The target, a type II toxin-antitoxin system death-on-curing family toxin from Bacteroidota: MITLDEVLQLHEKSIRDYEGSLGVRDMNLPESAVVRPLQSFGGTEFYPTPFDKAAAIIESIVRNHPFIDGNKRTGFLAGFALLYRVGLLIAADQEMAYNFVIDIASSNISFEDIGLWPQQNTQPISL

The starting binder, an antibody Fv: VH: QVQLVQSGAEVKKPGASVKVSCKAFGYTFDHYFIHWVRQAPGQGLEWVGWIFPLFGFTNYAQKFQGRVTMTRDTSISTAYMELSRLRSDDTAVYYCARDKSEFTAWGVLDYWGQGTMVTVSS VL: DIQMTQSPSSVSASVGDRVTIACRASQSISNDLNWYQQRPGKAPQLLIYAASTLQSGVPSRFSGSGSGTDFTLTINSLQPEDFATYYCQQSESTPLTFGGGTKLEIK

Predicted starting complex, target first:
Amino acid sequence: MITLDEVLQLHEKSIRDYEGSLGVRDMNLPESAVVRPLQSFGGTEFYPTPFDKAAAIIESIVRNHPFIDGNKRTGFLAGFALLYRVGLLIAADQEMAYNFVIDIASSNISFEDIGLWPQQNTQPISL
Amino acid sequence: QVQLVQSGAEVKKPGASVKVSCKAFGYTFDHYFIHWVRQAPGQGLEWVGWIFPLFGFTNYAQKFQGRVTMTRDTSISTAYMELSRLRSDDTAVYYCARDKSEFTAWGVLDYWGQGTMVTVSS
Amino acid sequence: DIQMTQSPSSVSASVGDRVTIACRASQSISNDLNWYQQRPGKAPQLLIYAASTLQSGVPSRFSGSGSGTDFTLTINSLQPEDFATYYCQQSESTPLTFGGGTKLEIK
């Protein structure tokens, strides 16, 4: 999983050397984003697969804008790190990754399809 | 202008280890994957693996798994590749190369270091 | 692993000639095929990526074509600086794999 401190560090790094404002809009928003993948009801996880968990954190950061700037890059990198830690590497070029995140930001993709994208765009790796 | 500058040639005995450095200039080091590729004398190119400097995440070709370690120091924009338990067939020029894609491993290698010759002989 | 096969292994040509180099993948790699030039004693340099897209700064006499399993690098009107070894490489999946190379020699 990925922690709040890690997401905050990703935010800082994602806007380094770019024109954009560092900062958190409301600390509850990035806290909610890191907790969402772990949510359950009655012992059943809402996001049981790594792809579902990645979709949850990516969507929460990209759409709910916990940061002043860099939400798209931070959201994508949070999903990337989450998947890598379970041995799944996103294998897409920069244009494919950009278009995926834009579709999330513009609400042109369902939550189910946000989870499908990494299923189709990752490969297993040895950790 | 993007540039990768590697450490100098090494001569090693079988069983030793070697660590090659690759210093990056002219771009945001943390944001681009660094690949390592080797070329034995008179031979073609062989991919060793990559490191993503932002997280320090790595992926190694299975042939090198257990013998190669890739690291980085982001404060000096430098990637490292260490190869252990050297054999004579590890004799090669070792290149670092940047992935063209920011934040993803596309596998298109747009800028290369000058190469580091590693010679393993008794 | 995806194997990459280049042909020919060497070719002799004169300045001004047109040369074609073939590359075949052991399975479909879509358009994830890149070409590199390596001059003697130098690192490889990217020429073409995504099968047909010229890297910035590469002369227009270089072109690439193909998709799936069969790819071609074409050099129109060879110049003295083009005598080098050429490698194809797939970027569809890891491990990244290279063709065996094609050495282009002056006749």
């Amino acid at each position: 999983m990925i922690t709040l401190d890690e997401v905050l560090q990703l935010h800082e790094k994602s806007i380094r050397d770019y024109e954009g404002s560092l900062g958190v809009r409301d600390m509850n928003l990035p806290e909610s984003a890191v907790v969402r993948p772990l949510q359950s009801f009655g012992g059943t996880e809402f996001y049981p697969t790594p792809f579902d968990k990645a979709a949850a954190i990516i969507e929460s950061i990209v759409r709910n804008h916990p940061f002043i700037d860099g939400n798209k890059r931070t959201g994508f990198l949070a999903g990337f790190a989450l998947l890598y830690r379970v041995g799944l590497l996103i294998a897409a070029d920069q244009e494919m990754a950009y278009n995926f995140v834009i579709d999330i930001a513009s609400s042109n993709i369902s939550f189910e399809d946000i989870g499908l994208w990494p299923q189709q765009n990752t490969q297993p790796i040895s950790l | 202008q993007v540039q990768l500058v590697q450490s100098g040639a090494e001569v090693k005995k079988p069983g030793a280890s070697v660590k090659v450095s690759c210093k990056a200039f002219g771009y945001t080091f943390d944001h681009y994957f660094i690949h390592w590729v080797r070329q034995a004398p008179g031979q073609g190119l062989e991919w060793v693996g990559w490191i993503f400097p932002l997280f320090g995440f790595t992926n190694y070709a299975q042939k090198f798994q257990g013998r190669v370690t890739m690291t980085r120091d982001t404060s000096i924009s430098t990637a490292y590749m260490e190869l252990s338990r050297l054999r004579s067939d590890d004799t090669a020029v070792y290149y670092c190369a940047r992935d063209k894609s920011e934040f993803t491993a596309w596998g298109v290698l747009d800028y290369w270091g000058q190469g580091t010759m590693v010679t393993v002989s008794s | 692993d995806i194997q990459m096969t280049q042909s020919p292994s060497s070719v002799s040509a004169s300045v001004g000639d047109r040369v074609t180099i073939a590359c075949r993948a052991s399975q479909s790699i879509s358009n994830d095929l890149n070409w590199y030039q390596q001059r003697p004693g130098k690192a490889p340099q990217l020429l073409i990526y995504a099968a047909s897209t010229l890297q910035s700064g590469v002369p227009s006499r270089f072109s690439g074509s193909g998709s799936g399993t069969d790819f071609t690098l074409t050099i129109n009107s060879l110049q003295p600086e083009d005598f080098a070894t050429y490698y194809c490489q797939q970027s569809e999946s890891t491990p990244l794999t290279f063709g065996g190379g094609t050495k282009l020699e002056i006749k």

The site was largely helical. Target L10, F76, L77, F80, A81 and Y84 formed a hydrophobic patch, extended by L89 on a strand and I125 on a loop. The target's polar residues included K13, R16, D17 and Y18 in one stretch, D93 and Q94 in another, and Q123. The antibody met this surface mainly through its heavy-chain CDR loops.

Numbering runs sequentially along each chain and follows no antibody scheme. All structures and binding effects here were computed, not measured in a laboratory. Each variant was compared with its parent, the best design up to that point.

The first variant combined heavy-chain T28N, N59R and F103I. The original residues rested against target D17, I125 and the R73/L77 pair, respectively. For this variant, the predicted affinity declined sharply. No reliable pose emerged, so the new contacts were unknown. Losing the aromatic ring beside target L77 may have hurt, but the three replacements could not be judged separately.

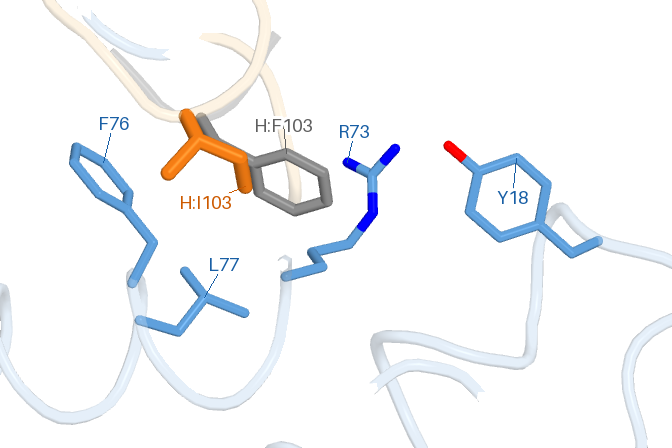
Heavy-chain F103I, with the old side chain in gray, the new one in orange, and target Y18, R73, F76 and L77 in blue. These views use one predicted model apiece and draw its polar contacts as dashes; the discussion ignores those that don't recur across predictions.

Next came heavy-chain F57W and W106L with light-chain S93A. Heavy-chain F57 lay against target F80, A81 and Y84, heavy-chain W106 met target D93, and the serine only grazed target Q123. The prediction: a much worse binder. The antibody could not be placed with confidence. Tryptophan may have been too bulky for the phenylalanine's place on the helix, though either other replacement could have contributed.

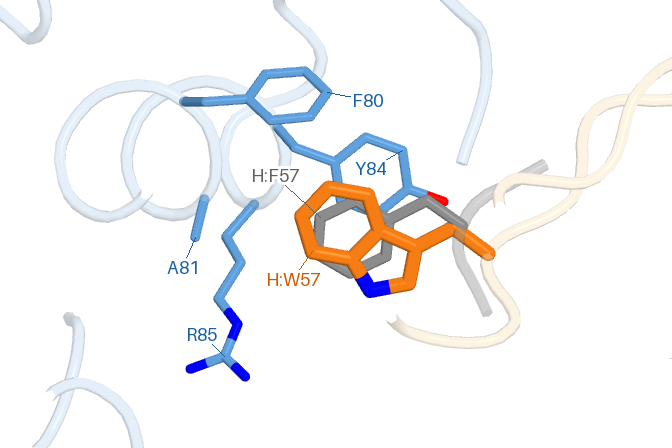
Heavy-chain F57W beside target F80, A81, Y84 and R85.

Light-chain T94L replaced a CDR-L3 threonine that hydrogen-bonded to target Q123. Think of it as a downgrade to predicted binding. There was no dependable pose to inspect, but a leucine side chain cannot make that bond and perhaps offered too little packing in exchange.

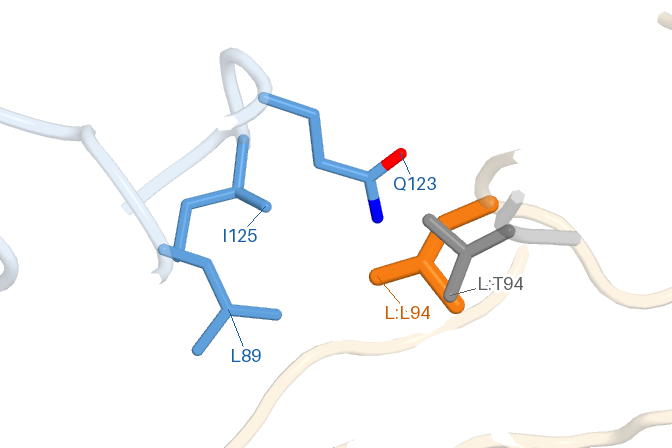
Light-chain T94L with target L89, Q123 and I125.

Heavy-chain W50K and F55L changed two CDR-H2 aromatics. The tryptophan touched target L89, while the phenylalanine sat among target L10, L77, F80 and A81. Set against the parent, the variant was far inferior in computed binding. Its pose was uncertain. A charge beside a hydrophobic surface and a smaller side chain on the patch were both plausible costs.

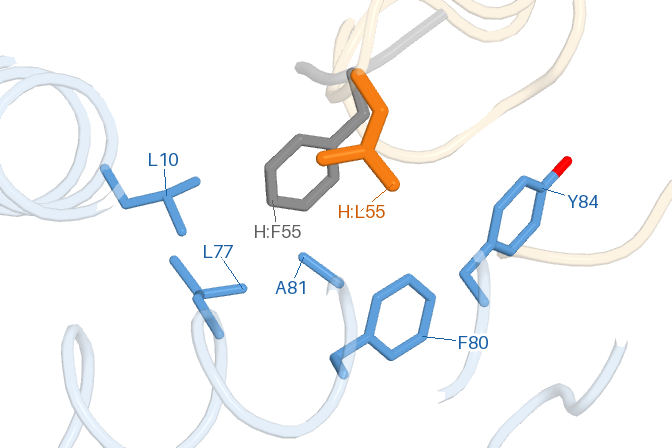
Heavy-chain F55L with target L10, L77, F80, A81 and Y84.

Heavy-chain F33Y, F55Q and F103Y replaced a phenylalanine in each heavy-chain CDR. The first touched target F80, the second the patch around target L77 and F80, and the third target R73 and L77. Modelled affinity fell steeply, and no trustworthy pose was found. All three replacements added polar groups, which can be expensive to bury without hydrogen-bond partners.

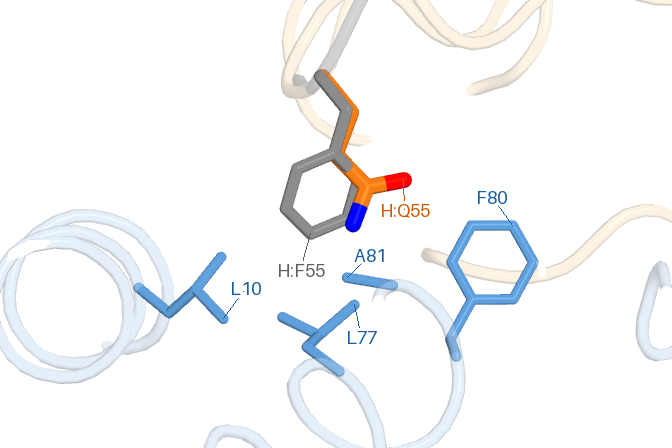
Heavy-chain F55Q laid onto the parent's pose, with target L10, L77, F80 and A81.

Heavy-chain F55R and light-chain S93D put charges in place of that same CDR-H2 ring and the serine that brushed target Q123. The pair: a worse binder, by prediction. The new contacts could not be established. Arginine seemed a poor match for the hydrophobic patch, although its effect was not separated from the aspartate's.

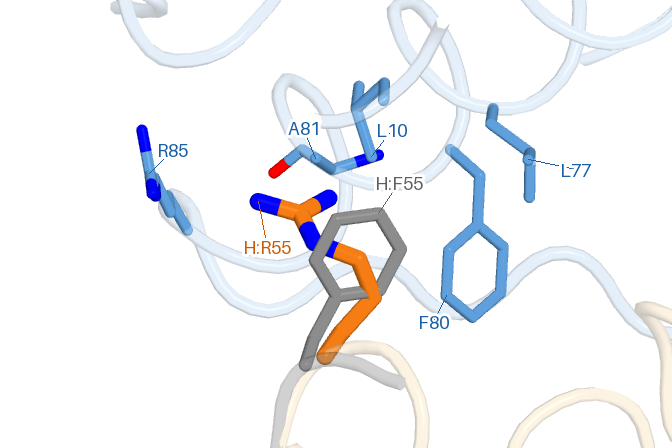
Heavy-chain F55R laid onto the parent's pose, with target L10, L77, F80, A81 and R85.

Heavy-chain L54I and W106I changed a leucine touching target K13 and L77 and the tryptophan on target D93. Together they amounted to an upgrade in predicted binding, and both were carried forward. Heavy-chain I54 leaned on target K13 and added a hydrogen bond to it through its own backbone, while heavy-chain I106 kept the contact with target D93.

Elsewhere, heavy-chain E102 gained packing against target Y18 but lost its backbone bond to target Q94. Heavy-chain N59 left target I125, and light-chain T94 lost its bond to target Q123. The branched isoleucines may have seated the loops better, but neither could be credited alone.

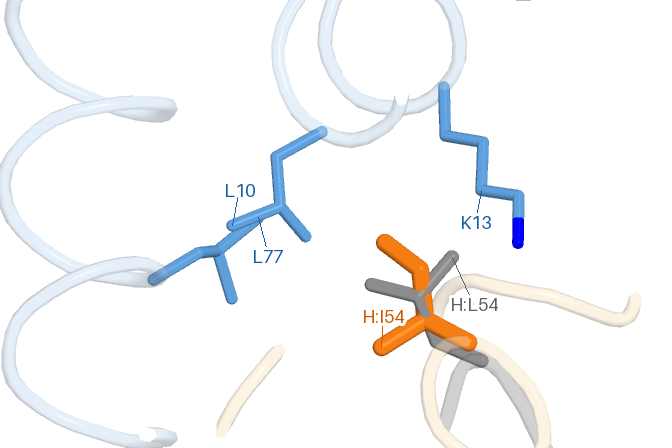
Heavy-chain L54I with target L10, K13 and L77.

On this new parent, heavy-chain F55Y added a hydroxyl to the ring nestled among target L10, L77, F80 and A81. Its computed binding proved far inferior to the parent's, with no reliable pose. This time the position was tested alone, and so large a response to one hydroxyl suggested a snug, nonpolar environment.

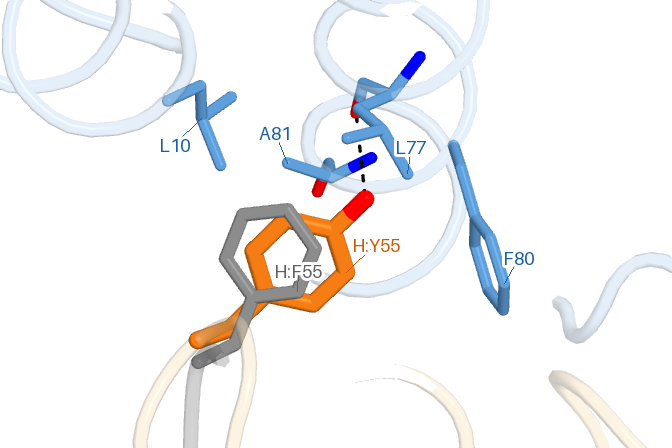
Heavy-chain F55Y with target L10, L77, F80 and A81.

Heavy-chain D30G removed the CDR-H1 aspartate that formed a salt bridge with target R16. For this variant, the expected affinity dropped sharply. The complex could not be modelled confidently. Losing the charge pair was the likely cause, and glycine may also have loosened the loop.

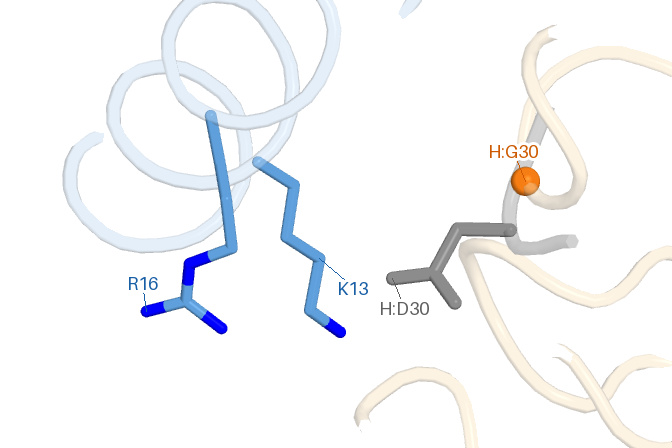
Heavy-chain D30G with target K13 and R16.

Heavy-chain T28R replaced a threonine that, in this parent, both touched and hydrogen-bonded to target D17. The computed result: a worse binder. Arginine lay against target D17 and Y18 and bonded to the tyrosine instead, while heavy-chain W50 gained contact with target Y84. Those additions may not have repaid the lost bond and the cost of holding a long, flexible side chain still.

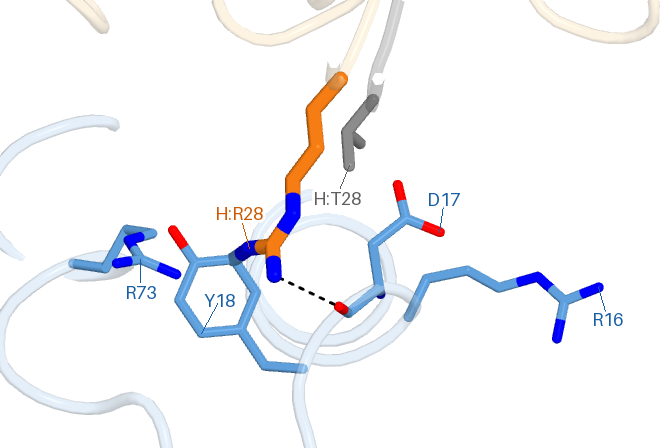
Heavy-chain T28R with target R16, D17, Y18 and R73.

Heavy-chain S101D and A105N came with light-chain T94F. In the parent, the serine only skimmed target D93 and Q94, the alanine had no consistent contact, and the threonine scarcely reached target Q123. Think of this trio as a large upgrade to predicted binding. The variant became the parent.

Heavy-chain D101 pressed against target Q94 and hydrogen-bonded to its backbone. Light-chain F94 settled on target L89, which heavy-chain N105 just grazed. Heavy-chain W50 and N59 picked up target Y84 and I125, respectively, while heavy-chain T104 lost a bond to the backbone of target A92. Turning marginal contacts into firm ones probably helped, though each replacement's share was unknown.

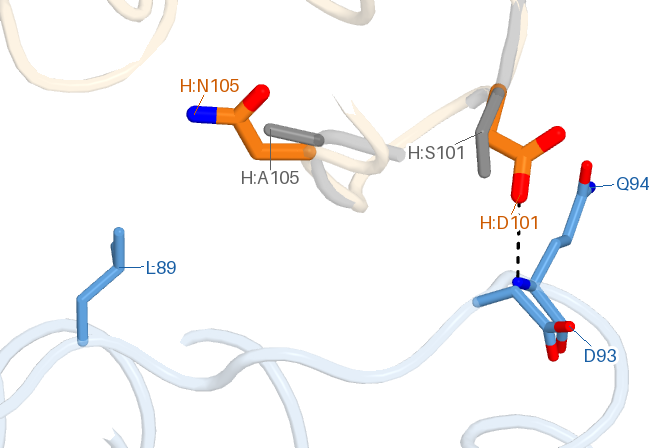
Heavy-chain S101D and A105N with target L89, D93 and Q94.

Heavy-chain T104Y changed a CDR-H3 threonine that touched target F76 and D93 and bonded to the backbone of target Q94. Compared with the parent, its modelled binding was inferior. Tyrosine reached target F76, Q94 and A97, and light-chain F94 gained contact with target Q123, but the threonine's hydrogen bond was gone. A short side chain holding its hydroxyl near the target backbone apparently mattered more than reach.

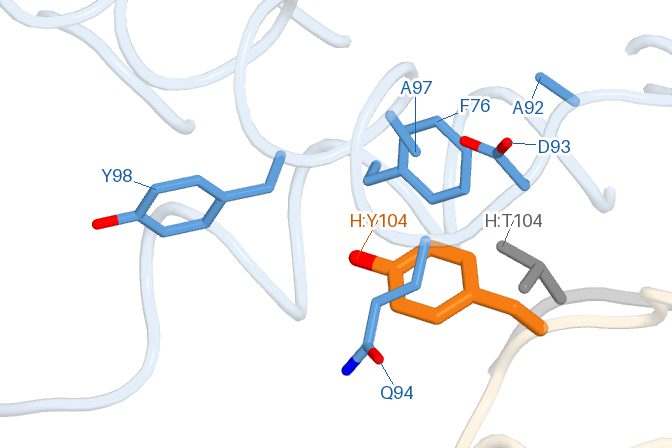
Heavy-chain T104Y with target F76, A92, D93, Q94, A97 and Y98.

Heavy-chain D101H replaced the aspartate that lay against target Q94 and bonded to its backbone. Predicted affinity declined steeply. Histidine kept the packing without the bond, and light-chain F94 again picked up target Q123. The larger ring probably could not reproduce the aspartate's bonding geometry.

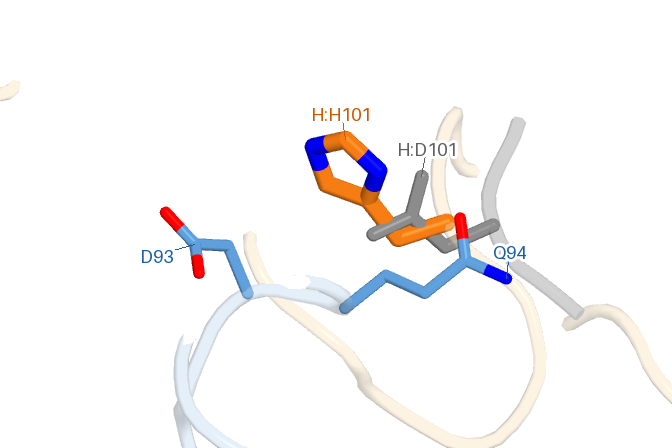
Heavy-chain D101H with target D93 and Q94.

Light-chain L96Y altered a CDR-L3 leucine with no consistent target contact. The prediction: a better binder, which became the parent. The tyrosine made no lasting contact either, but other residues gained some. The backbone of heavy-chain E102 bonded to target Q94, heavy-chain T104 regained its bond to the backbone of target A92, and light-chain F94 touched target Q123. The benefit was presumably indirect, perhaps through support for CDR-H3.

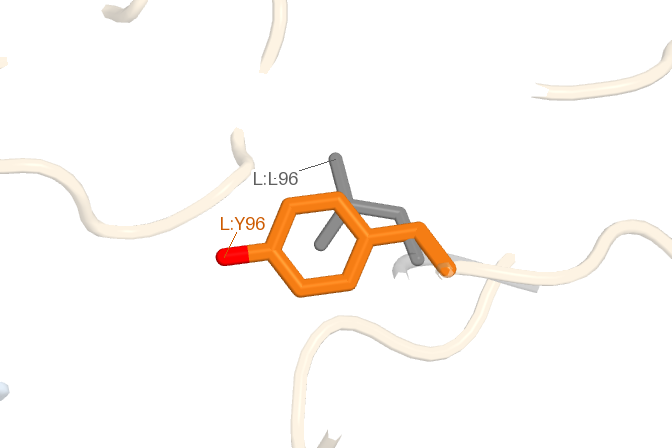
Light-chain L96Y, with no target residue close enough to be drawn.

Heavy-chain T58M changed a residue that hydrogen-bonded to target Y84 through its backbone. Think of it as neutral for predicted binding, so the parent stayed. Methionine made the same bond, which likely explained the tolerance, since a backbone contact need not depend on the side chain.

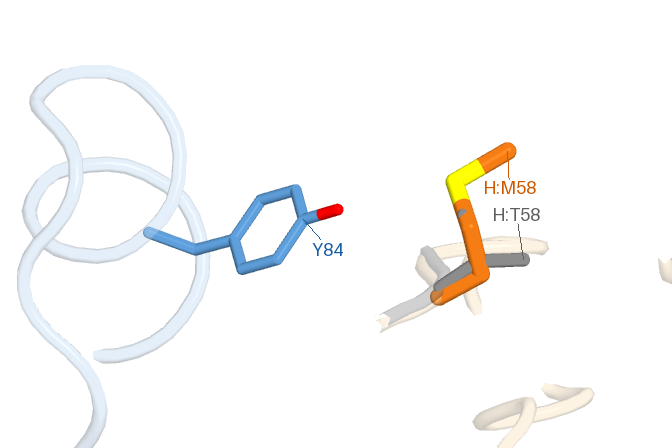
Heavy-chain T58M with target Y84.

Heavy-chain F52H and D101S replaced a ring lying on target L77 and F80 and the aspartate bonded to target Q94, which also sat near the like charge of target D93. Set against the parent, the variant was far inferior in computed binding. Histidine kept only target F80, and serine kept the bond to the backbone of target Q94 without the packing. Heavy-chain H31 lost target S14, and heavy-chain I54 lost both target L10 and its backbone bond to target K13. A more polar ring may have unsettled the fit along the helices, although the return to serine could also have contributed.

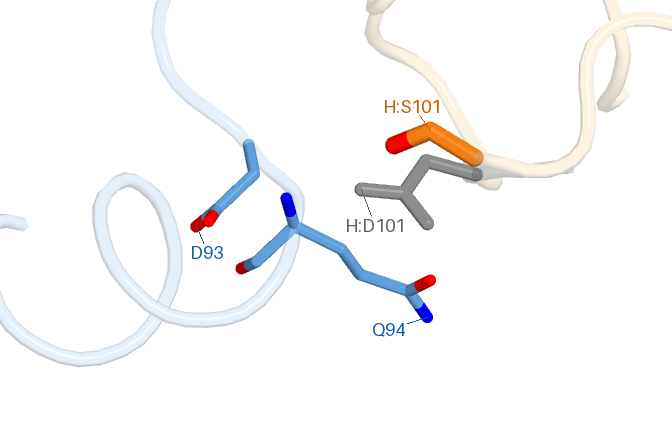
Heavy-chain D101S with target D93 and Q94.

Heavy-chain F57L removed the ring that covered target F80, A81 and Y84. For this variant, modelled affinity fell sharply, and no dependable pose emerged. Leucine is also hydrophobic, so the phenylalanine's size and flat shape probably mattered.

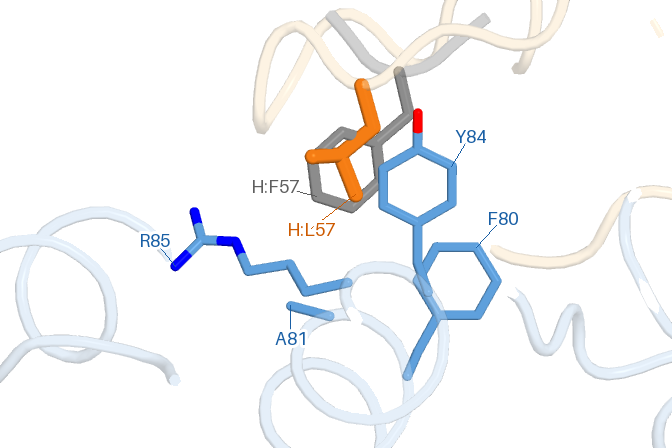
Heavy-chain F57L with target F80, A81, Y84 and R85.

The best design overall carried heavy-chain L54I, S101D, A105N and W106I with light-chain T94F and L96Y. It was predicted to bind far better than the starting antibody, and its interface was modelled with confidence.

Its sequence: VH: QVQLVQSGAEVKKPGASVKVSCKAFGYTFDHYFIHWVRQAPGQGLEWVGWIFPIFGFTNYAQKFQGRVTMTRDTSISTAYMELSRLRSDDTAVYYCARDKDEFTNIGVLDYWGQGTMVTVSS VL: DIQMTQSPSSVSASVGDRVTIACRASQSISNDLNWYQQRPGKAPQLLIYAASTLQSGVPSRFSGSGSGTDFTLTINSLQPEDFATYYCQQSESFPYTFGGGTKLEIK

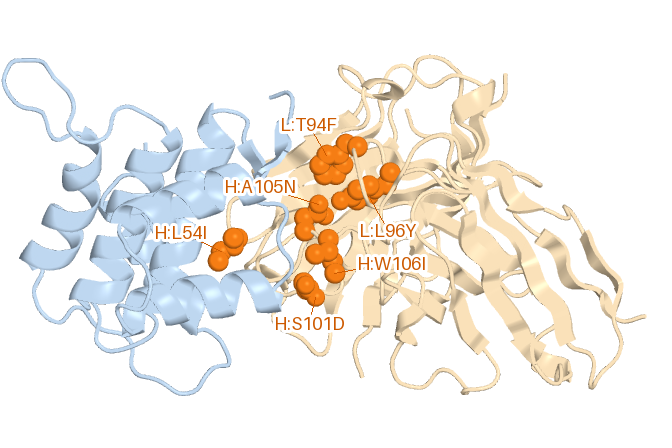
The whole final complex, with the target in pale blue, the binder in pale orange and the side chains that differ from the start as orange spheres.

The predictions favored an aromatic core on the target's hydrophobic patch, with heavy-chain F33, F52, F55, F57 and F103 covering target L77, F80, A81 and Y84 between them. The evidence was clearest at heavy-chain 55 and 57, where even tyrosine and leucine, respectively, were costly. Heavy-chain W50 and light-chain F94 extended that cover to target L89. Isoleucines at heavy-chain 54 and 106 were favored as a pair, and tyrosine at light-chain 96 seemed to help from behind the interface.

Around the core, the predictions favored short polar side chains with specific partners: heavy-chain T28 for target D17, heavy-chain D30 for target R16, and heavy-chain D101 and T104 for the target backbone at A92 and Q94. They argued against adding polarity to the core, resizing its rings, removing the salt bridge, or trading a compact hydrogen-bonding residue for a bulkier one that merely touched more of the target.